# Designing a minibinder for an OB domain-containing protein

The target is an OB domain-containing protein from a Blastocatellia bacterium.

Target sequence: MLISQLNADPLRRKDKNVTVTGVVRATYQTPFAFFTIEDATGTMFCRTNVELPLPGAHIKVDGKLFIGIPEGCSLPLMLVDEKTRSYVAHTNACGLNGCEFATKNSQEIAA

Starting binder: MDEFERELMRRYRNFRRRINRLAREEGFSPPETEMFDEKLEDGREFMEEEFRRYRDTMSRRRREELFNFVFALIYNSFYNYIRRRRRQQ

The predicted pose of the binder on its target:
């Protein structure tokens, strides 16, 4: 689903499974491991329990939409709690700005 | 519900009135008005549930931050809807 669709009615999707696909823009280690993912319509936070993706990776994230104050954080956030991650395989053209994985397969775990 | 939570809910009620007034000024249809009334009620229910669930562990500051966050979620949805609606006219 598009990030703009999540932003249009986020409270209805609270605690439900969502899927977003886009390019990783930034990663953070504190207060927990999380990253930003960008599609053509917006940007979304994703929290993860596994290794952070590299910036520029084009991924699909399946997870639960969290809305509230995460443990270890003093401010409320909306984020996708990642359950599974897939790296998008590209053949020729990628429409997402800054996607670097269309021609590189440097990840040890390739989908 | 304590007095601080009642004050935040009063602020939310005033926000709801403002949104409904702006929707009327923009000429929202009854379905459009109902759509945003539902979002506003979802926000009220979310805040009330979170306040009740965490009353003994959520400070006044955190409750106010939660209120501000819900306010921003709905305001951004409303504002972006108006911008899109105006472009289609």
């Amino acid at each position: 689903m598009l990030i703009s669709q999540l932003n249009a009615d986020p409270l209805r999707r609270k605690d439900k499974n969502v899927t977003v696909t886009g390019v990783v823009r930034a990663t953070y280690q504190t207060p927990f491991a999380f990253f930003t993912i960008e599609d053509a319509t917006g940007t979304m936070f994703c929290r993860t329990n596994v290794e952070l993706p590299l910036p520029g990776a084009h991924i699909k994230v399946d997870g639960k939409l969290f809305i509230g104050i995460p443990e270890g954080c003093s401010l409320p956030l909306m984020l996708v709690d990642e359950k599974t991650r897939s790296y998008v395989a590209h053949t020729n053209a990628c429409g997402l700005n800054g996607c670097e994985f269309a021609t590189k397969n440097s990840q040890e775990i390739a989908a | 519900m304590d007095e601080f939570e009642r004050e935040l809910m009063r602020r939310y009620r005033n926000f709801r009135r403002r949104i409904n007034r702006l929707a009327r000024e923009e000429g929202f249809s009854p379905p459009e008005t109902e759509m945003f009334d539902e979002k506003l009620e979802d926000g009220r229910e979310f805040m009330e549930e979170e306040f009740r669930r965490y009353r003994d562990t959520m400070s006044r500051r955190r409750r106010e931050e939660l209120f501000n966050f819900v306010f921003a979620l709905i305001y951004n949805s409303f504002y972006n809807y108006i911008r899109r609606r105006r472009r289609q006219q």

All structures and binding effects here are computed predictions, not experimental measurements.

## Variant 1

Q: The binder's Arg62 (helix 3) rests against target Ile69, while Leu8 (helix 1) and Met35 (helix 2) make no steady contact. Would you expect L8M+M35Y+R62M to help?

A: Yes, predicted binding improves greatly, and all three substitutions carry forward. Met62 still meets Ile69, Tyr35 grazes target Ala8 and Asp9, and binder Val70 reaches target Leu11. Methionine may suit a hydrophobic neighbor better than arginine, but no substitution can be credited alone.

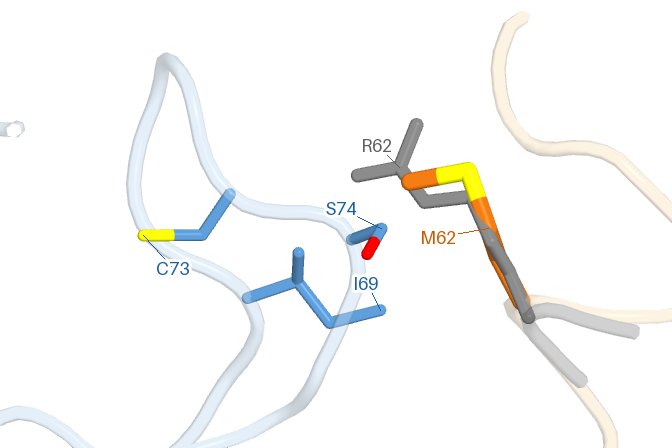
R62M near target Ile69, Cys73 and Ser74, with the old side chain gray, the new orange and target residues blue. The close-ups each come from a single predicted structure, whose polar contacts are dashed; the description keeps to bonds found in a majority of the models.

## Variant 2

Q: On helix 3, Leu66 touches target Gly68, and Phe69 lies across target Ile67, Pro76, Leu77 and Met78. What's the likely effect of L66M+F69I?

A: Likely a large loss, with no reliable binding arrangement. Isoleucine may be too small to cover this hydrophobic patch.

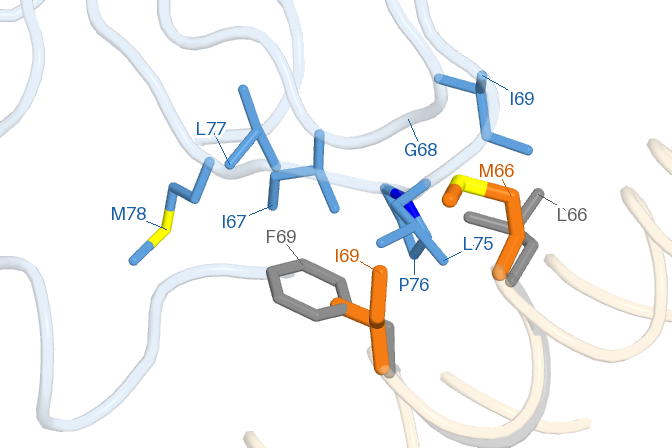
F69I+L66M overlaid on the earlier pose, near target Ile67, Gly68 and Pro76.

## Variant 3

Q: Lys39 (helix 2) hydrogen-bonds to the target's Ala8 backbone and forms a salt bridge with its Asp9. Tyr79 (helix 3) has no steady partner. How's binding affected by K39I+Y79E?

A: Very negatively, in the prediction. Ile39 trades those bonds for contact with target Arg12, while binder Tyr35 gains a hydrogen bond to Asp9. Glu79 makes no contact, though it could disturb the fold; the cause is unresolved.

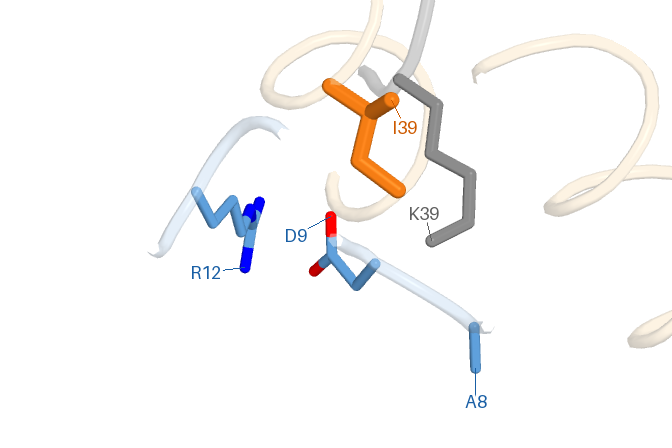
K39I near target Ala8, Asp9 and Arg12.

## Variant 4

Q: Asp42 (helix 2) sits near the target's like-charged Asp9, and Ile74 (helix 3) touches target Leu11. What happens with D42Y+I74L?

A: Predicted binding gets much weaker. Tyr42 meets target Arg12 and Leu74 keeps Leu11, but binder Val70 loses Leu11 and Leu73 loses target Ile67. Disturbed packing may outweigh any relief of repulsion.

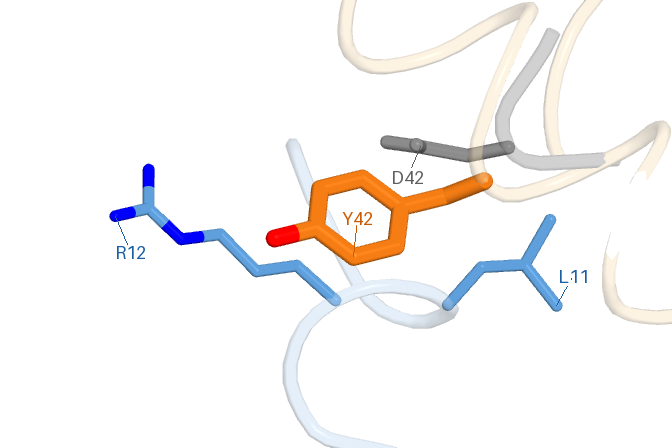
D42Y near target Leu11 and Arg12.

## Variant 5

Q: On helix 2, Gly43 brushes target Leu11, and Phe46 contacts target Leu11, Lys14 and Ile67. Ile82 (helix 3) has no steady partner. Would G43A+F46L+I82V strengthen binding?

A: No, it is predicted to weaken sharply, with no dependable pose. Alanine's added methyl might crowd Leu11, but the effects cannot be separated.

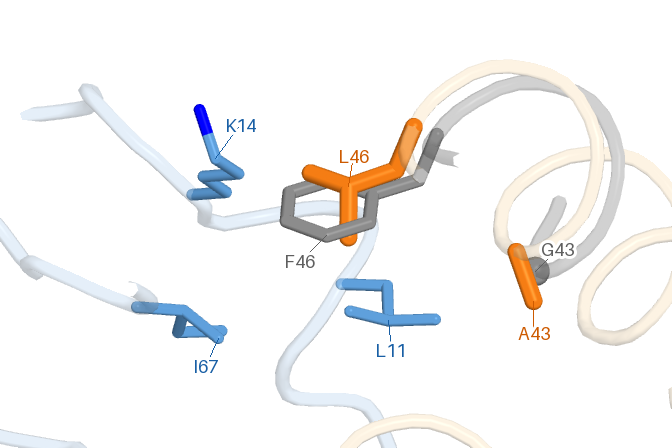
F46L+G43A near target Leu11, Lys14 and Ile67.

## Variant 6

Q: Tyr35 grazes target Ala8 and Asp9, and Val70 (helix 3) touches target Leu11. Is my colleague right that Y35Q+V70I binds more poorly than the running best?

A: Yes, far more poorly by prediction. Gln35 has no steady contact and Ile70 only skims Leu11. The ring's reach or valine's compact fit may matter.

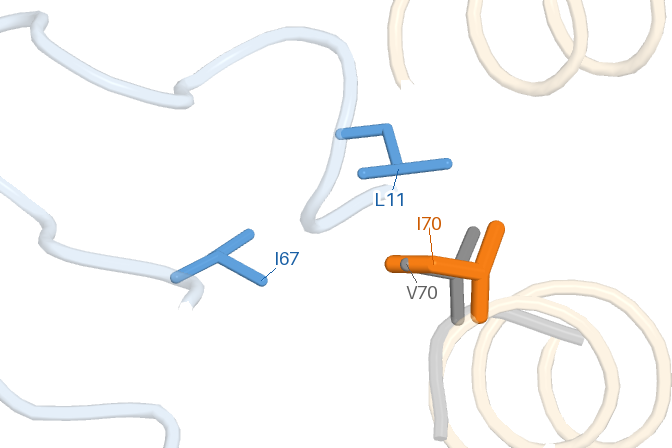
V70I near target Leu11 and Ile67.

## Variant 7

Q: On helix 2, Glu50 brushes target Lys14 and Arg53 sits near that same positive charge. Leu66 touches target Gly68. Would you expect E50D+R53K+L66I to help?

A: No, it should hinder engagement considerably. Asp50 and Lys53 lack steady contacts, Ile66 moves to target Ile69, and binder Glu65 loses target Leu75. Reach and shape apparently matter even when charge is preserved.

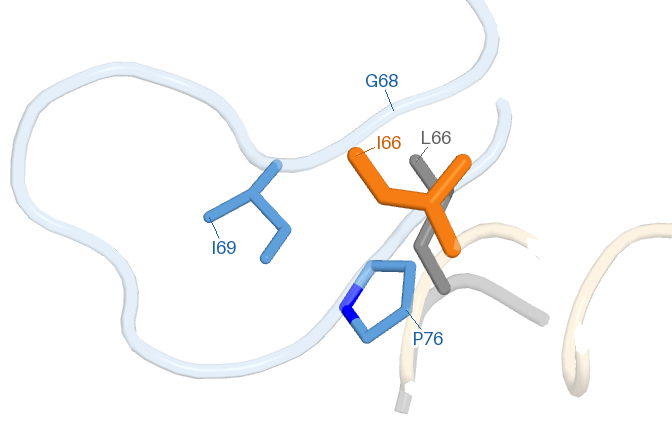
L66I near target Gly68, Ile69 and Pro76.

## Variant 8

Q: Phe46 and Val70 both touch target Leu11, and Phe46 also meets Lys14 and Ile67. What's the likely effect of F46M+V70I?

A: Likely a large loss. Met46 keeps Lys14 and Ile67 but releases Leu11, which Ile70 still touches. V70I has now lost twice, suggesting a poor fit, though it is never tested alone.

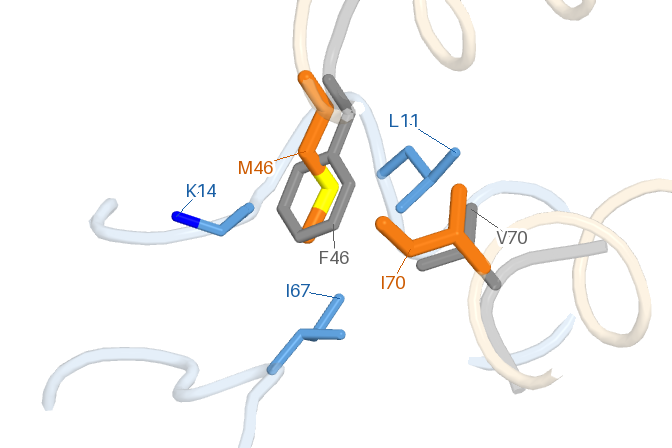
F46M+V70I near target Leu11, Lys14 and Ile67.

## Variant 9

Q: Ala23 (helix 1) and Glu48 (helix 2) have no steady target contact, while Ile74 touches target Leu11. How's binding affected by A23M+E48L+I74V?

A: Predicted binding falls steeply. None of the new residues holds a contact. Valine is probably too short to reach Leu11, although the other substitutions could affect the fold.

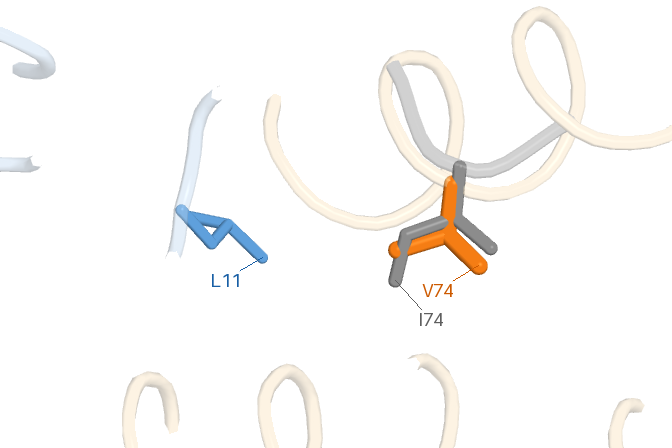
I74V near target Leu11.

## Variant 10

Q: Glu38 (helix 2) currently lacks a steady partner, Lys39 bonds to target Ala8 and Asp9, and Leu73 (helix 3) touches target Pro10 and Ile67. What happens with E38M+K39L+L73I?

A: Modelled binding gets much weaker. Met38 grazes target Arg12, Leu39 meets target Leu11, and Ile73 exchanges Ile67 for Leu11. Losing both polar bonds and a negative charge near Arg12 may contribute.

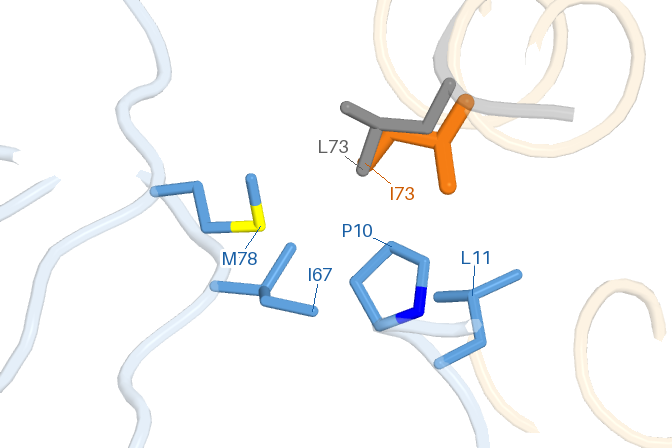
L73I near target Pro10, Leu11, Ile67 and Met78.

## Variant 11

Q: Lys39 pairs with target Ala8 and Asp9, and Leu66 lies against target Gly68. If the binder carried K39Y+L66R, would binding strengthen?

A: No, it is predicted to weaken greatly, and no convincing pose emerges. Tyrosine may be too bulky, or arginine's charge unwelcome beside a largely nonpolar surface.

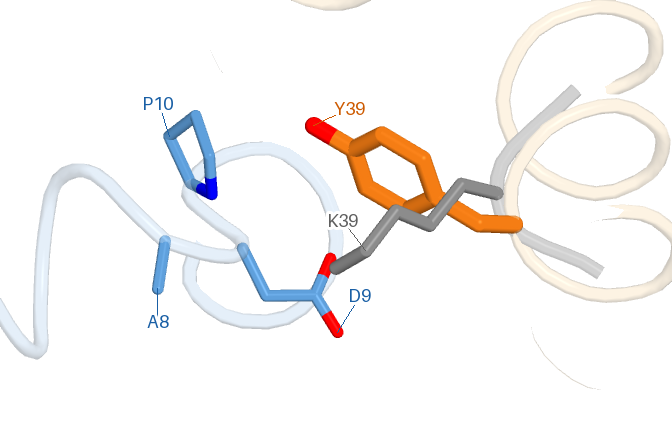
K39Y overlaid on the earlier pose, near target Ala8, Asp9 and Pro10.

## Variant 12

Q: On helix 3, Met62 touches target Ile69, Glu65 touches target Leu75, and Phe69 covers the patch around target Pro76. My colleague thinks M62L+E65L+F69I binds more poorly than the running best. Do you agree?

A: Yes, the prediction is far worse, without a trustworthy pose. Both variants containing F69I behave this way, suggesting that the broad ring matters.

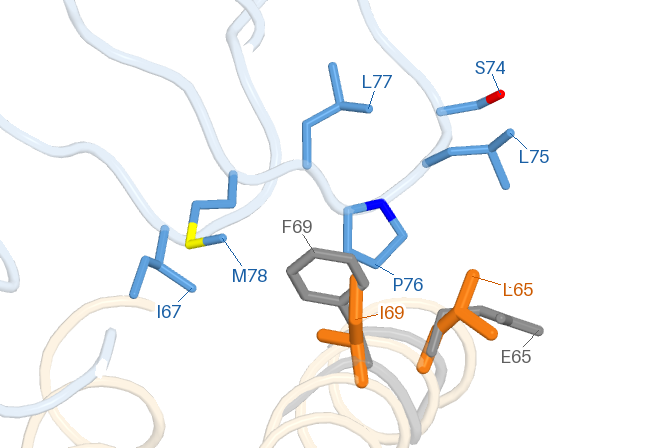
F69I+E65L near target Ile67, Leu75, Pro76 and Met78.

## Variant 13

Q: Leu73 contacts target Pro10 and Ile67, and Ile74 contacts target Leu11. Would you expect L73R+I74V to help?

A: No, it should hinder engagement severely; the binder finds no reliable placement. Putting a charge among hydrophobic residues while shortening its neighbor is probably costly.

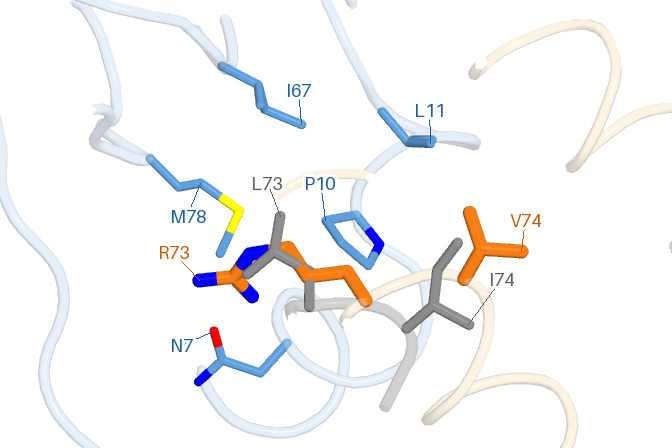
L73R+I74V near target Pro10, Leu11 and Ile67.

## Variant 14

Q: Asp42 lies near target Asp9, and Glu50 brushes target Lys14. What's the likely effect of D42E+E50K?

A: Likely a large loss, leaving the pose uncertain. Lys50 could repel Lys14, and the longer Glu42 may fit poorly.

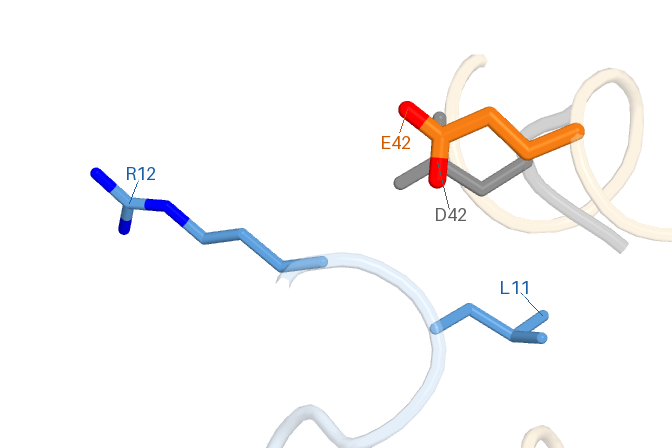
D42E near target Leu11 and Arg12.

## Variant 15

Q: Asp42 neighbors target Asp9, while Phe46 touches target Leu11, Lys14 and Ile67. How's binding affected by D42N+F46Y?

A: Very negatively, by prediction. Asn42 grazes Leu11 and Tyr46 hydrogen-bonds to Ile67's backbone, but binder Val70 and Ile74 lose Leu11, and Leu73 loses Ile67. The new bond may come at the expense of helix 3's packing.

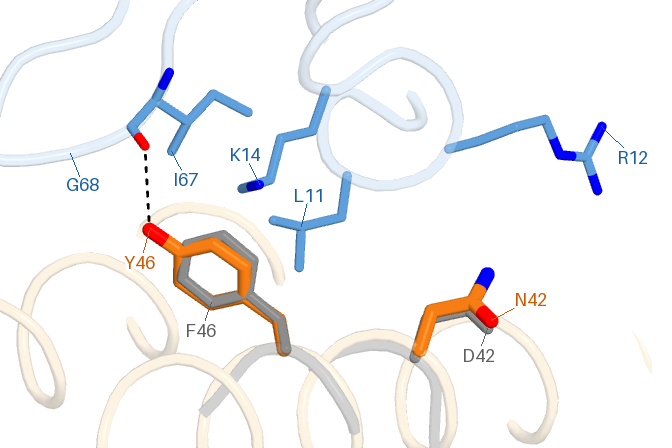
F46Y+D42N near target Leu11, Lys14 and Ile67.

## Variant 16

Q: Lys39 bonds to target Ala8 and Asp9, and Phe46 meets target Leu11, Lys14 and Ile67. What happens with K39I+F46L?

A: Predicted binding improves, and both substitutions carry forward. The pose shifts: Ile39 and Tyr35 lie against target Arg12, Tyr35 hydrogen-bonds to Asp9, and Leu46 keeps Lys14 and Ile67. Binder Glu49 gains a salt bridge with Lys14 and Asp42 escapes Asp9, though Leu66 loses target Gly68.

Each substitution lost earlier in different company. They may work together to reseat helix 2, or their earlier companions may have caused those losses.

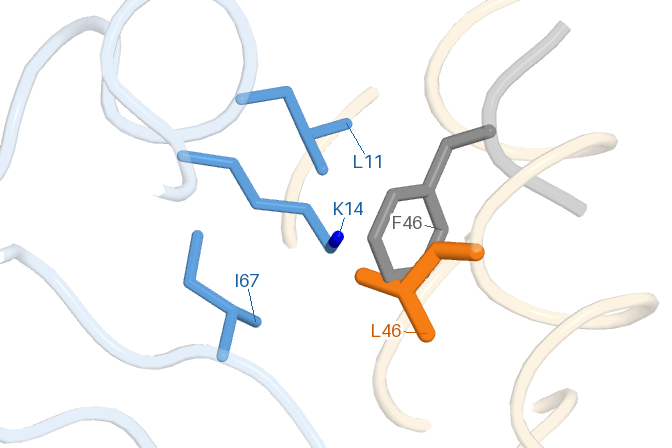
F46L near target Leu11, Lys14 and Ile67.

## Variant 17

Q: Ile19 (helix 1), Thr33 (helix 2) and Glu64 (helix 3) make no steady target contact. Would I19M+T33V+E64N strengthen binding?

A: No, predicted binding stays about the same, so the running best stands. The replacements also stay off the interface, which probably explains why. Binder Tyr54 gains a hydrogen bond to target Glu71's backbone without evident benefit.

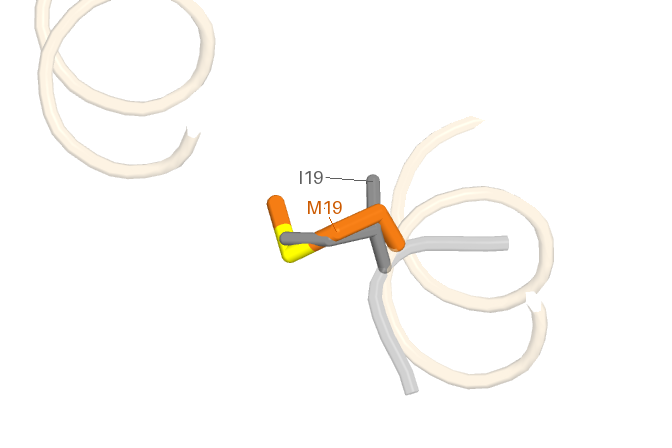
I19M, with no target residue close enough to draw.

## Variant 18

Q: Ile39 touches target Arg12, and Leu46 touches target Lys14 and Ile67. Is my colleague right that I39L+L46V binds more poorly than the running best?

A: No, predicted binding is comparable, and the running best stays. Leu39 moves to target Leu11 and Val46 keeps only Lys14. Binder Leu73 picks up Ile67 as Phe69 releases it, and Ser77 hydrogen-bonds to target Asp9, perhaps compensating.

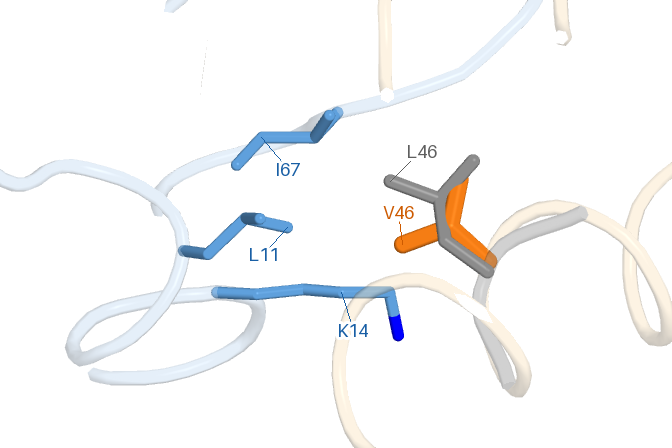
L46V near target Leu11, Lys14 and Ile67.

## What the target favors

The best design is variant 16, carrying L8M+M35Y+K39I+F46L+R62M. It is predicted to bind far better than the start, with a confidently modelled interface.

Final binder: MDEFEREMMRRYRNFRRRINRLAREEGFSPPETEYFDEILEDGRELMEEEFRRYRDTMSRRMREELFNFVFALIYNSFYNYIRRRRRQQ

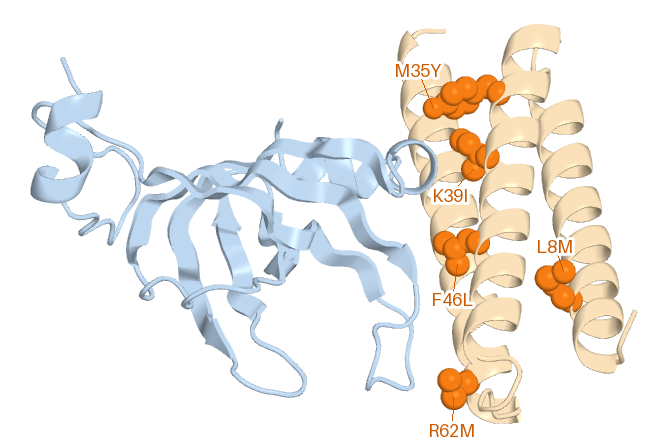
The final complex, with the target pale blue, the binder pale orange and substituted side chains as orange spheres.

On helix 3, the predictions favor hydrophobic coverage: Phe69's ring over target Ile67, Pro76 and Leu77, Leu73 and Ile74 around target Pro10 and Leu11, and Met62 against target Ile69. Glu65 lies along target Leu75 and Pro76, and Ser77 hydrogen-bonds to target Ala8's backbone.

On helix 2, they favor aliphatic residues at 39 and 46, where some variation is tolerated, and Tyr35 to reach target Asp9 and Arg12. Acidic side chains complement the target's positive charges: in the final model, Glu38 and Asp42 pair with Arg12, and Glu49 with Lys14. Glu50, Arg53 and Tyr54 hydrogen-bond to target Ile69's backbone.

The predictions argue against shrinking binder Phe69 or Ile74, enlarging Val70, replacing Asp42, or putting positive charge at 50, 66 or 73. Every substitution came with others, so these preferences remain inferences.